# A minibinder interface on 2-hydroxychromene-2-carboxylate isomerase

The surface that the binder covers on 2-hydroxychromene-2-carboxylate isomerase, from a Rhodospirillaceae bacterium, consists of a helical stretch and an adjoining loop, both with a mixture of charged and nonpolar side chains. The binder is a minibinder of 63 residues, folded into three helices.

Target sequence: MSTSEIPLYIDLKSPYAFIASHRALALEAEGKAAFDWRPFKLEIGSRAGADPEAFLRRARYIYRDVRRFAGPLGLTVRGPTKIYDSTTALIGLLYAKSAGGHRAYIAAAFTKFFNRELDPGDVEAVTALLADCGADTGGFASYLAGPGADQFAASQEEAQELGICGAPMFVVGEELYWGQDRMDMALAAAGVA

Starting binder sequence: SEEEEKIIEKILSPVVVDLLAKFFSSGSSSSEKSNKEYEEFMEEAAKKHGVTKEEVDEYLDKL

The predicted pose of the binder on its target:
């Protein structure tokens, strides 16, 4: 593998991305791996609208299953009250990658979201979180209103071209590894042993 | 108990189904709808099904 960073696509709305991000951040803090953190907005509202009963049945499974992983890690996963729009928070990730603090932001955003403490579409809440994580937030409002929206749209187009279809998803060369339970395979393929 | 969980699911899941159908029908995103509209509809749907908003919130919390 020629790159030092493994692309990792995340959305705050994915409880499995929360599990993956927890371990990925720990590996980065230990100097054992490096990830290129990328936003991927899950479009789950359209599936929920098309077949609400099937969607809820799958959600019940997903939340029970993810708690099997979260419990041993000391992570709380509360079910959300609604399907949130994560766009603002995902633009916040892009902002933090240049303005500082994006790893702390990822950790705090996932933790707060799954504790019902963050609306990821709330501009004031996201701005405050960015500041708490060490970003200079003076440019965030204008970034969100213009360049950030453009960069986010371009990032989603790039994800589609790569074949990203869910989160978490790791990219190693031309190979995609979907799911927190595929992380060991992705690490091995990247030469991180 | 398992019997109590089945009863709770039968009573509360239709409220969630109504919410999803209302706010996401035809594939549209709910990203621009206000939290106030969502909360008002949740209260109406809960009342329609003979439960409280708090019971629906707890069901979703422990989903």
């Amino acid at each position: 593998m020629s790159t030092s960073e493994i692309p990792l696509y995340i959305d705050l709305k994915s409880p499995y991305a929360f599990i993956a991000s927890h371990r990925a951040l720990a590996l980065e803090a230990e100097g054992k791996a490096a990830f290129d953190w990328r936003p991927f907005k899950l479009e789950i509202g359209s599936r929920a609208g098309a077949d609400p009963e099937a969607f809820l049945r799958r959600a019940r499974y997903i939340y029970r299953d993810v708690r099997r992983f979260a419990g041993p890690l000391g992570l709380t996963v509360r079910g959300p009250t609604k399907i949130y729009d994560s766009t603002t928070a995902l633009i916040g990730l892009l902002y933090a990658k240049s303005a500082g603090g994006h790893r702390a932001y990822i950790a705090a955003a996932f933790t707060k979201f799954f504790n019902r403490e963050l609306d990821p579409g709330d501009v004031e809440a996201v701005t405050a979180l960015l500041a708490d994580c060490g970003a200079d937030t003076g440019g965030f409002a204008s970034y969100l209103a213009g360049p950030g929206a453009d960069q986010f749209a371009a990032s989603q187009e790039e994800a589609q071209e790569l074949g990203i279809c869910g989160a978490p998803m790791f990219v190693v060369g031309e190979e995609l590894y979907w799911g927190q339970d595929r992380m060991d395979m992705a690490l091995a393929a990247a030469g991180v042993a | 108990s398992e019997e109590e969980e089945k009863i709770i699911e039968k009573i509360l899941s239709p409220v969630v189904v109504d919410l999803l159908a209302k706010f996401f029908s035809s594939g549209s995103s709910s990203s621009e709808k206000s939290n106030k509209e969502y909360e008002e509809f949740m209260e109406e749907a809960a009342k329609k099904h003979g439960v409280t908003k708090e019971e629906v919130d707890e069901y979703l919390d422990k989903l």

Every structure and every effect on binding described here comes from computation, and none from experiment. In each round, substitutions are made in the template, the best design up to that point.

In the starting design, binder helix 1 lies along the target's helical stretch, and helix 2 meets the target loop at Thr81 and Lys82. Helix 3 and the C-terminus reach both regions, as well as target Arg116.

## Helix 1 and the C-terminal end

Round 1. With Glu9Gln + Tyr59Lys in place, the binder is predicted to underperform the template. Binder Glu9 lies against target Arg60 and forms a salt bridge with it, while binder Tyr59 only grazes target Leu56 and Arg60. The variant cannot be placed reliably on the target, so its contacts are unknown. Removing a negative charge and adding a positive one near an arginine is plausibly unfavorable, although the two effects cannot be separated.

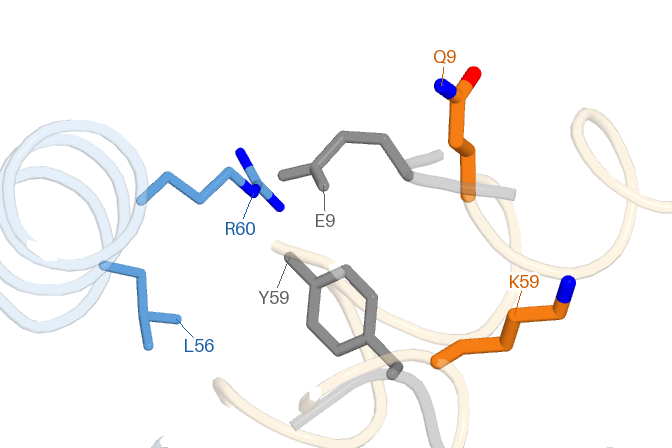
Glu9Gln + Tyr59Lys beside target Leu56 and Arg60, with old side chains in gray, new ones in orange and target residues in blue. Dashes in these pictures mark polar contacts in a single prediction; some don't hold up in repeat predictions, and the text doesn't count them.

Round 2. Were the binder to take on Leu20Glu, the expected result would be a loss of binding. Leu20, in binder helix 1, rests on target Pro52 and Phe55, and the glutamate variant has no dependable bound structure. These nonpolar rings offer a carboxylate nothing in exchange for the water it would shed, which suggests that they are better served by the shape and hydrocarbon surface of leucine.

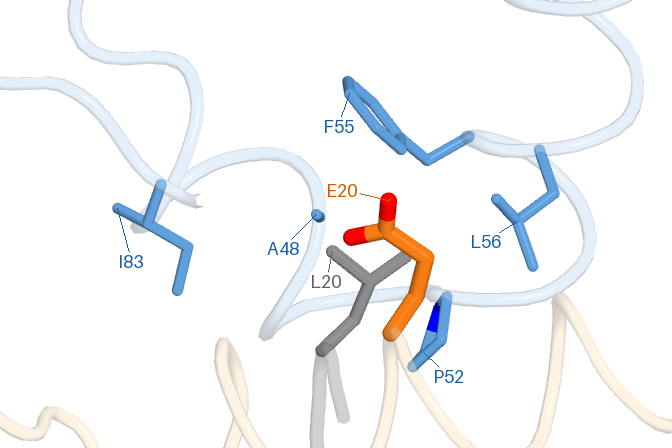
Leu20Glu among target Ala48, Pro52, Phe55, Leu56 and Ile83.

Round 3. The computed verdict on Leu63Asp is poorer binding. Leu63, the binder's C-terminal residue, leans on target Leu56 and Arg60, and its backbone forms a hydrogen bond with target Arg67. Where the aspartate would sit is uncertain. An acid might seem suited to the nearby arginines, but the chain already ends in a carboxylate, and the side chain is probably more useful for nonpolar packing.

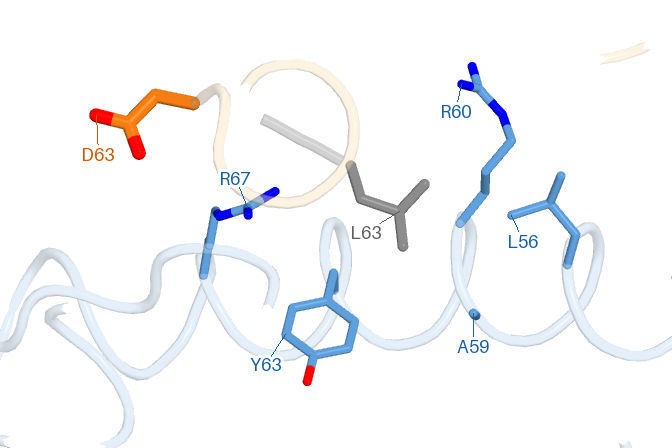
Leu63Asp, laid onto the earlier design's pose, with target Leu56, Ala59, Arg60, Tyr63 and Arg67.

Round 4. Against the template, Ser25Tyr + Asp57Glu is predicted to lose on binding. Binder Ser25, in helix 1, just brushes target Gly49, and binder Asp57, in helix 3, hydrogen-bonds through its backbone to target Arg116. No trustworthy complex emerges for the variant. A tyrosine may crowd the target helix, or the longer acid may fit less well beside the arginine, but the contacts do not decide the matter.

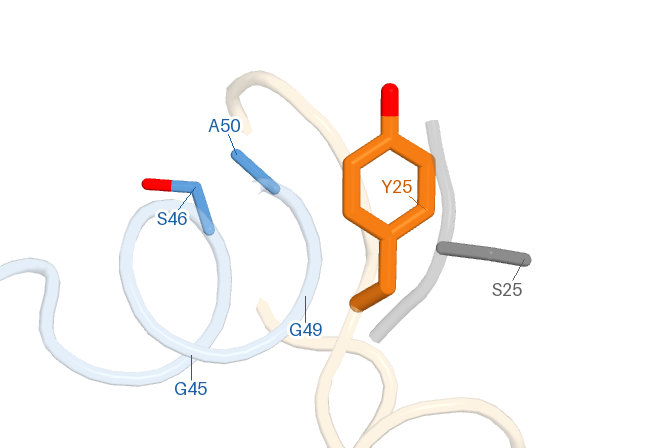
Ser25Tyr near target Gly45, Ser46, Gly49 and Ala50.

Round 5. With Phe24Ile in place, the modelled binding falls short of the template's. Phe24, in binder helix 1, covers target Gly45 and Ile83, spanning the helical stretch and the loop, whereas the variant's placement is unresolved. Because isoleucine is also hydrophobic, the likely difference is shape: a flat ring can lie over the backbone exposed at a glycine, and a shorter, branched side chain may not reach it.

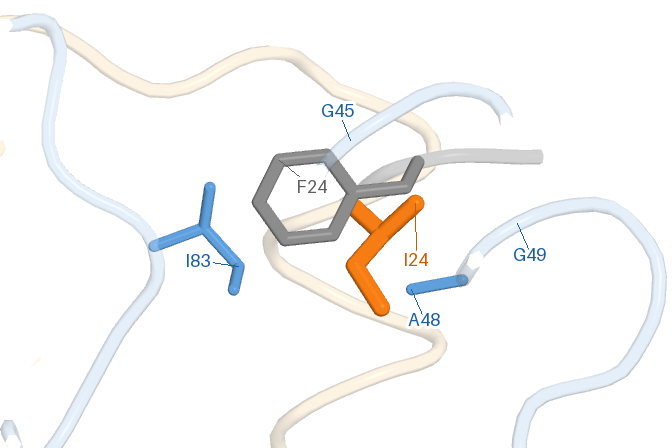
Phe24Ile facing target Gly45, Ala48, Gly49 and Ile83.

Round 6. Adopting Leu20His + Leu63Phe would bring a predicted loss of binding. The substitutions replace the binder leucine on target Pro52 and Phe55 and the one on target Leu56 and Arg60, and the new contacts cannot be assigned. Histidine is more polar than leucine, and phenylalanine is larger and more rigid. At least one of these sites seems to prefer an aliphatic side chain to the ring offered.

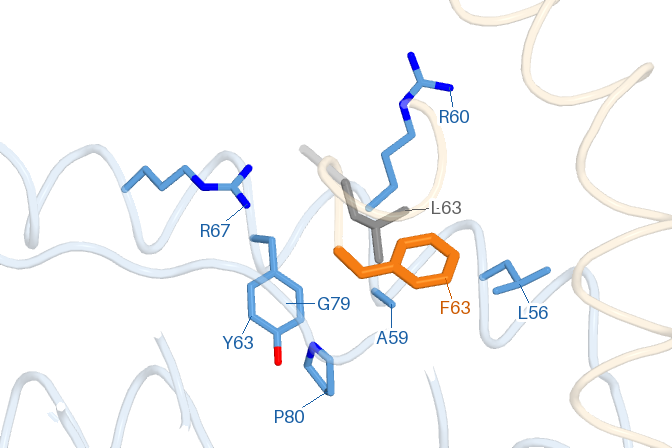
Leu63Phe with nearby target residues, including Leu56, Arg60, Tyr63, Arg67 and Pro80.

Round 7. For Glu9Met + Lys62Arg, the prediction comes down to poorer binding. Methionine cannot reproduce the salt bridge between binder Glu9 and target Arg60. Binder Lys62 has only marginal contact with target Arg67, and its replacement keeps the positive charge. The missing acid is therefore the more plausible cause, though the variant gives no reliable structure to confirm it. The starting design remains the template.

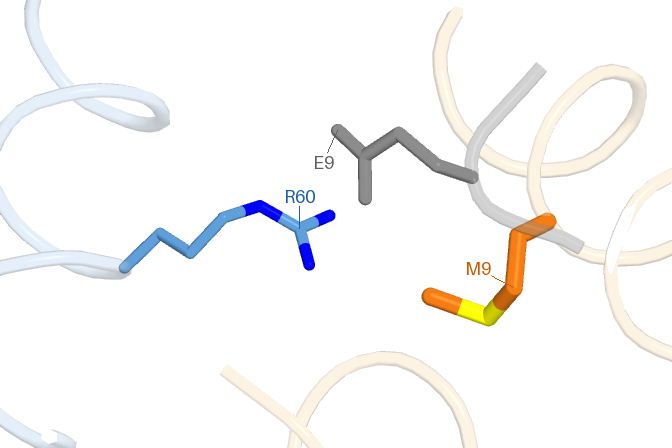
Glu9Met beside target Arg60.

## The middle of helix 1 and the flanking contacts

Round 8. Against the template, Ser13Phe is predicted to win on binding. Binder Ser13 scarcely reaches target Leu56, whereas Phe13 settles against target Glu53, Leu56, Arg57 and Arg60. Elsewhere, binder Asp57 gains a salt bridge to target Arg116. Glutamate and arginine carry their charges on hydrocarbon stems, which can join a leucine in forming a nonpolar bed, and the ring probably fills space there that serine leaves empty. Ser13Phe is carried forward.

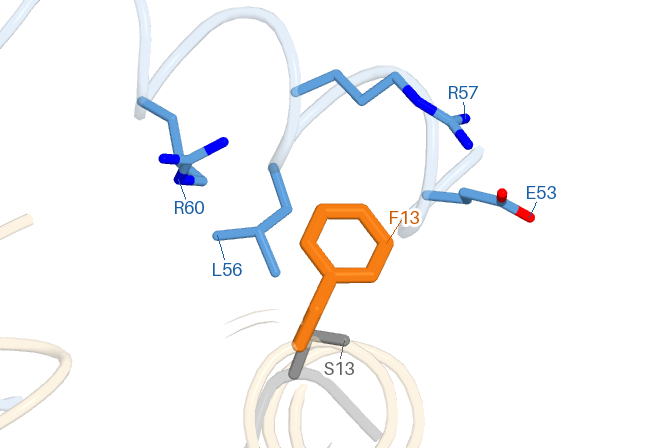
Ser13Phe with target Glu53, Leu56, Arg57 and Arg60.

Round 9. With Val17Phe + Leu20Met in place, the binder is expected to fall far below the new template. Binder Val17 sits against target Glu53, and binder Leu20 against target Pro52 and Phe55; the variant has no well-defined position. Both residues already touch the target, so a bulky ring at 17 may lack room, or the unbranched methionine may fit less snugly than leucine. Keeping both positions hydrophobic is apparently not sufficient.

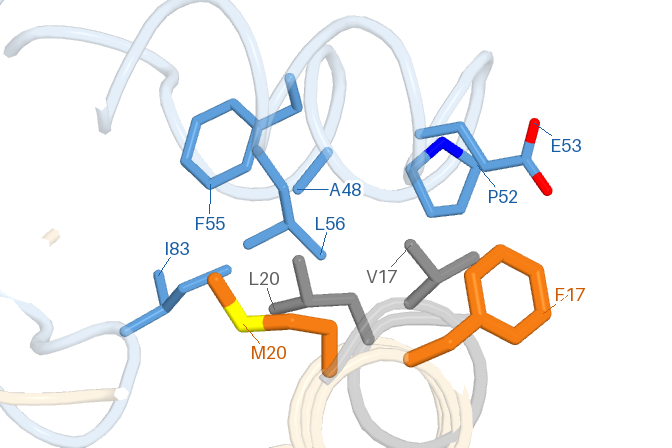
Val17Phe + Leu20Met with target residues including Pro52, Glu53, Phe55 and Leu56.

Round 10. Were the binder to take on Asp57Glu + Leu60Tyr, the computed result would be a large loss of binding. Binder Asp57 now holds target Arg116 through both a backbone hydrogen bond and a salt bridge, and binder Leu60 rests on target Thr81. The variant's contacts cannot be read with confidence. Both substitutions lengthen side chains and could push helix 3 away from the target. Asp57Glu also features in round 4, but neither round tests it alone.

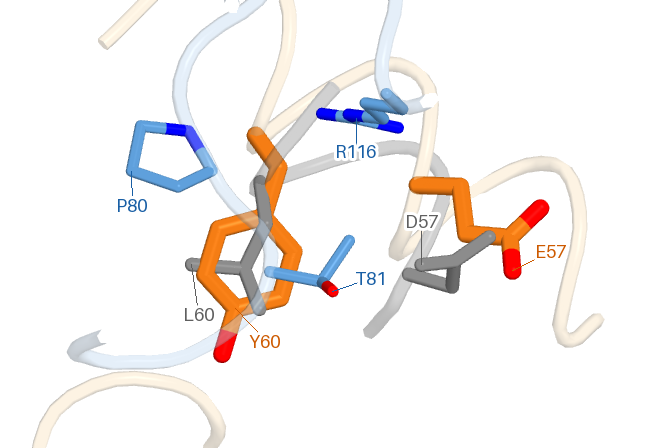
Asp57Glu + Leu60Tyr near target Pro80, Thr81 and Arg116.

Round 11. The computed verdict on Pro14Lys is improved binding. Neither residue at binder position 14 makes a lasting contact with the target. At the C-terminus, binder Leu63 picks up target Leu56 and gives up target Tyr63, an exchange that does not obviously explain the gain. Proline lacks the amide hydrogen needed for regular helical bonding, so its replacement may steady helix 1 next to binder Phe13. Pro14Lys joins the template.

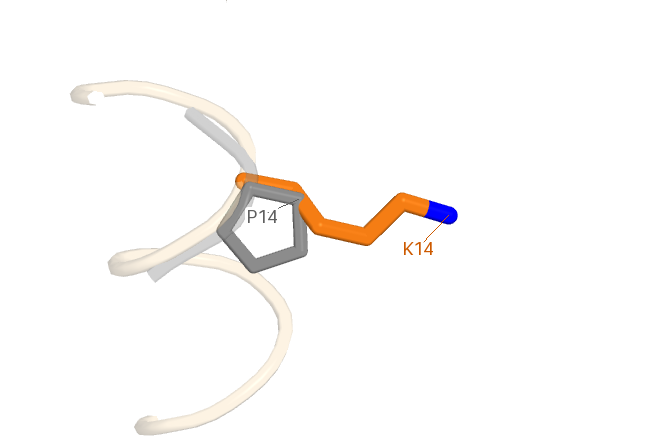
Pro14Lys, with no target residue close enough to be drawn.

Round 12. Against the template, Leu20Arg + Leu63Glu is predicted to lose heavily on binding. Binder Leu20 lies on target Phe55, and binder Leu63 on target Leu56, Ala59 and Arg60. With both positions charged, no credible bound arrangement is found. The result agrees with rounds 2 and 3, and again suggests that these sites depend on close nonpolar packing.

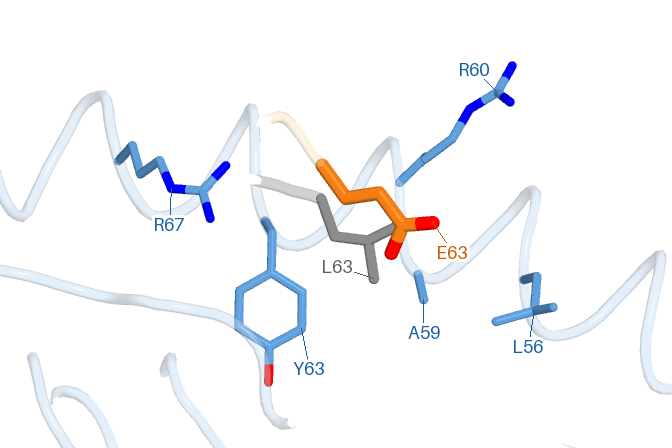
Leu63Glu among target Leu56, Ala59, Arg60, Tyr63 and Arg67.

## The aromatic side chains across the interface

Round 13. With Tyr38Trp + Tyr59Phe in place, the binder is predicted to outbind the template. In binder helix 2, Trp38 keeps the hydrogen bond that tyrosine makes to the backbone of target Thr81, while its packing shifts from target Thr81 and Lys82 to Lys82 and Ile83. In binder helix 3, Phe59 lies against target Arg60, which Tyr59 only skims. Binder Phe23 also gains target Ile83, binder Leu60 leaves target Thr81, and binder Leu63 trades target Leu56 for Tyr63.

Tryptophan offers a broader ring that can still donate a hydrogen bond, and losing the hydroxyl at 59 may let that ring approach the arginine more closely. Either could account for the gain, and both are carried forward.

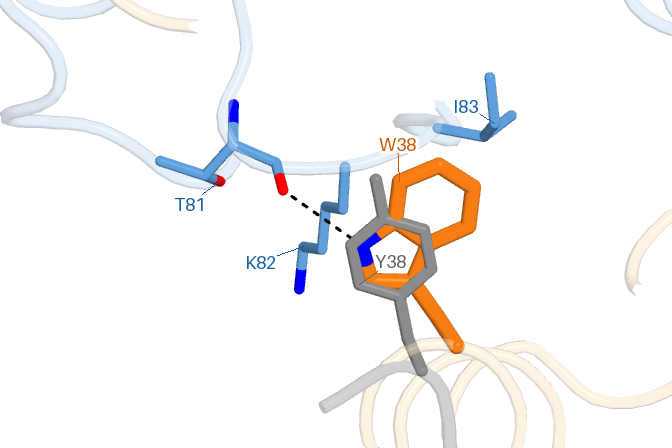
Tyr38Trp beside target Thr81, Lys82 and Ile83.

Round 14. Adopting Glu9Pro + Phe13Tyr would be expected to weaken binding. Binder Pro9 loses the salt bridge to target Arg60 and finds no steady contact in its place. Binder Tyr13 still covers target Glu53, Leu56 and Arg60 and adds a hydrogen bond to the Glu53 backbone, but no longer lies against target Arg57. Binder Leu60 regains target Thr81. The lost charge pair, or the strain of a proline within a helix, may outweigh these additions; the effect of tyrosine alone is unknown.

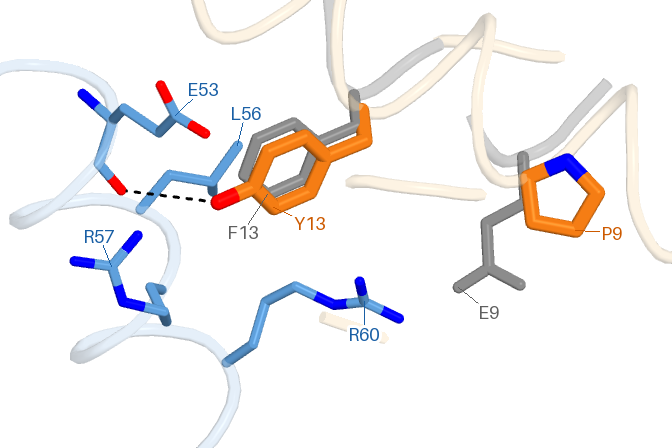
Glu9Pro + Phe13Tyr with target Glu53, Leu56, Arg57 and Arg60.

Round 15. For Phe24Met + Leu63Ser, the prediction comes down to much poorer binding. In this template, binder Phe24 spreads over target Gly45, Ala48, Gly49 and Ile83, while binder Leu63 meets target Ala59, Arg60 and Tyr63. The variant cannot be positioned with any certainty. Methionine lacks a flat face, and serine is small and polar, so packing probably suffers at one or both sites.

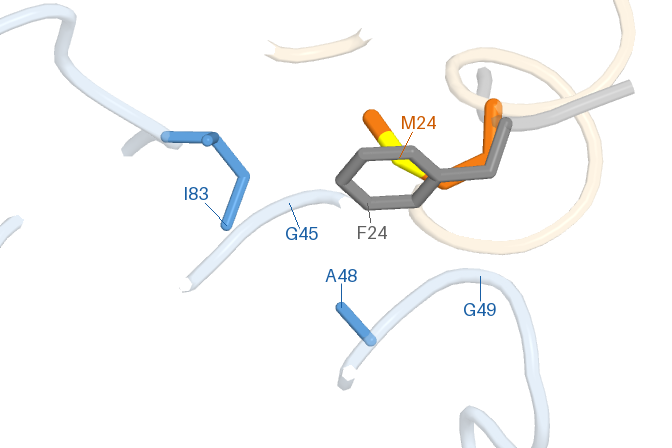
Phe24Met facing target Gly45, Ala48, Gly49 and Ile83.

Round 16. Against the template, Phe59Val loses by a wide margin in modelled binding. The substitution removes the binder ring that lies on target Arg60, and the resulting complex is poorly defined. Valine is probably too short to reach the arginine, and its branching near the backbone is less favorable in a helix. This supports a ring at position 59, though it does not show which substitution drives the gain in round 13.

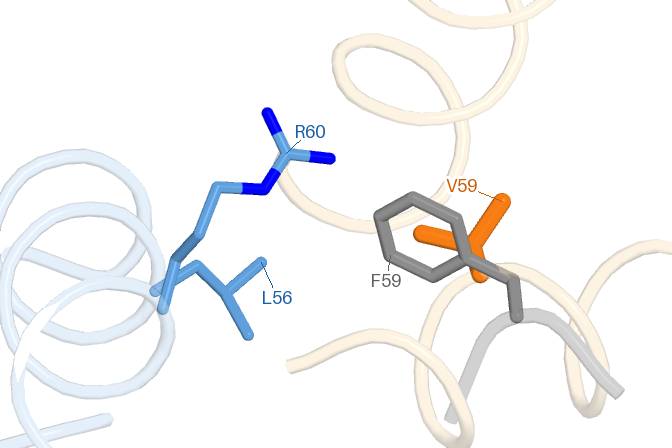
Phe59Val near target Leu56 and Arg60.

## The polar contacts at the rim

Round 17. With Glu9Asp + Lys62Asn in place, the binder is predicted to bind more strongly than the template. Binder Asp9 preserves the salt bridge to target Arg60, and binder Asn62, like the lysine, hardly meets target Arg67. Elsewhere, binder Ala21 gains target Pro52, binder Asn35 hydrogen-bonds to the backbone of target Ile83, and binder Leu60 returns to target Thr81. In exchange, binder Phe13 leaves target Arg60, binder Trp38 leaves target Lys82, and binder Asp57 loses its backbone hydrogen bond to target Arg116.

The shorter acid may give up less flexibility on pairing, or removing the lysine may ease repulsion from an arginine-rich surface. The round does not distinguish between them, and both substitutions enter the template.

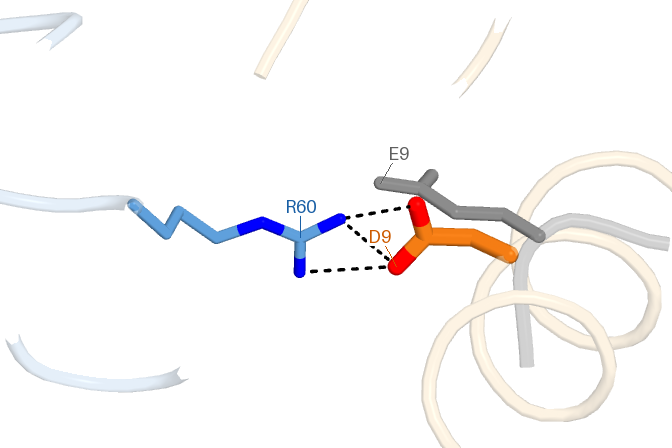
Glu9Asp beside target Arg60.

Round 18. Were the binder to take on Asn35Asp, the expected result would be essentially no change in binding. Binder Asp35 gives up the hydrogen bond to the backbone of target Ile83 and instead lies against target Lys82 in a salt bridge, but it also approaches the like charge of target Asp119. Binder Trp38 regains target Lys82, and binder Asp61 gains packing and a salt bridge with target Arg116, while binder Ala21 and Leu60 lose their contacts with target Pro52 and Thr81. Gains and costs seem to cancel, and the template keeps Asn35.

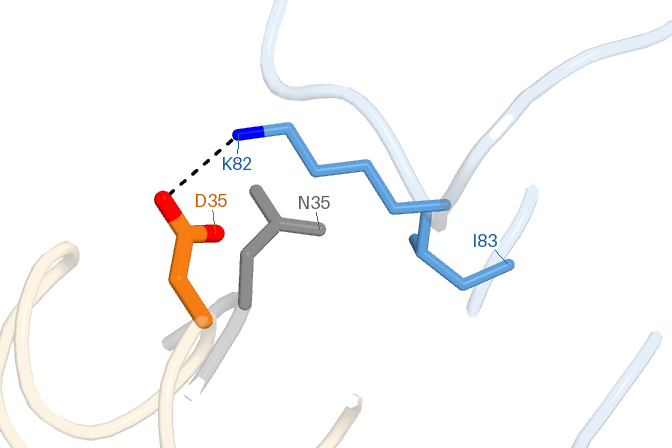
Asn35Asp beside target Lys82 and Ile83.

## The interface as a whole

The best design overall is that of round 17, which carries Glu9Asp + Ser13Phe + Pro14Lys + Tyr38Trp + Tyr59Phe + Lys62Asn. Its predicted binding is far better than that of the starting design, and its interface is modelled with confidence.

Final binder sequence: SEEEEKIIDKILFKVVVDLLAKFFSSGSSSSEKSNKEWEEFMEEAAKKHGVTKEEVDEFLDNL

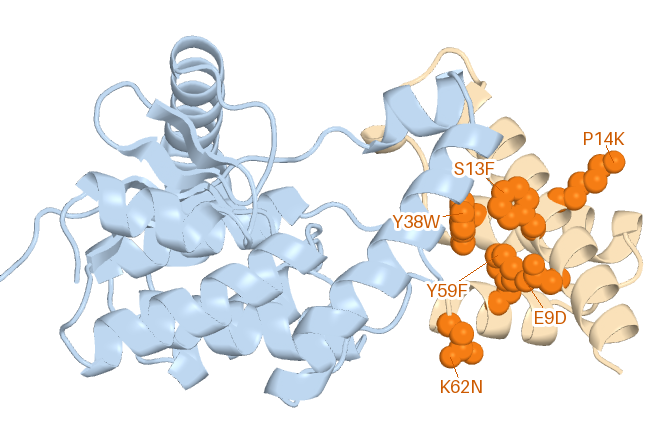
The whole final complex, with the target in pale blue, the binder in pale orange and the side chains that differ from the start as orange spheres.

On the target's helical stretch, the predictions favor closely fitted nonpolar side chains. Binder helix 1 supplies phenylalanine at 13 against target Glu53, Leu56 and Arg57, leucine at 20 on target Phe55, and phenylalanine at 24 over target Gly45 and Ala48, with binder Val16, Val17 and Ala21 filling in between. Target Arg60 is best met both as a charge and as a packing surface, by an acid at binder position 9, phenylalanine at 59 and leucine at 63.

On the target loop, the favored design combines packing with hydrogen bonds to the backbone. Binder Trp38, Asn35 and Asp61 bond to target Thr81, Ile83 and Gly79, respectively, and binder Asp61 also pairs with target Arg78. Binder Phe23 and Trp38 cover target Ile83, and binder Leu60 rests on target Thr81, although their individual contributions are untested.

The predictions argue against charged side chains at binder positions 20 and 63, smaller aliphatic residues in place of the rings at 24 and 59, and proline at 14 within helix 1. More tentatively, since the evidence comes from paired substitutions, they also disfavor removing the acid at 9 or enlarging the side chains at 17, 25, 57 and 60.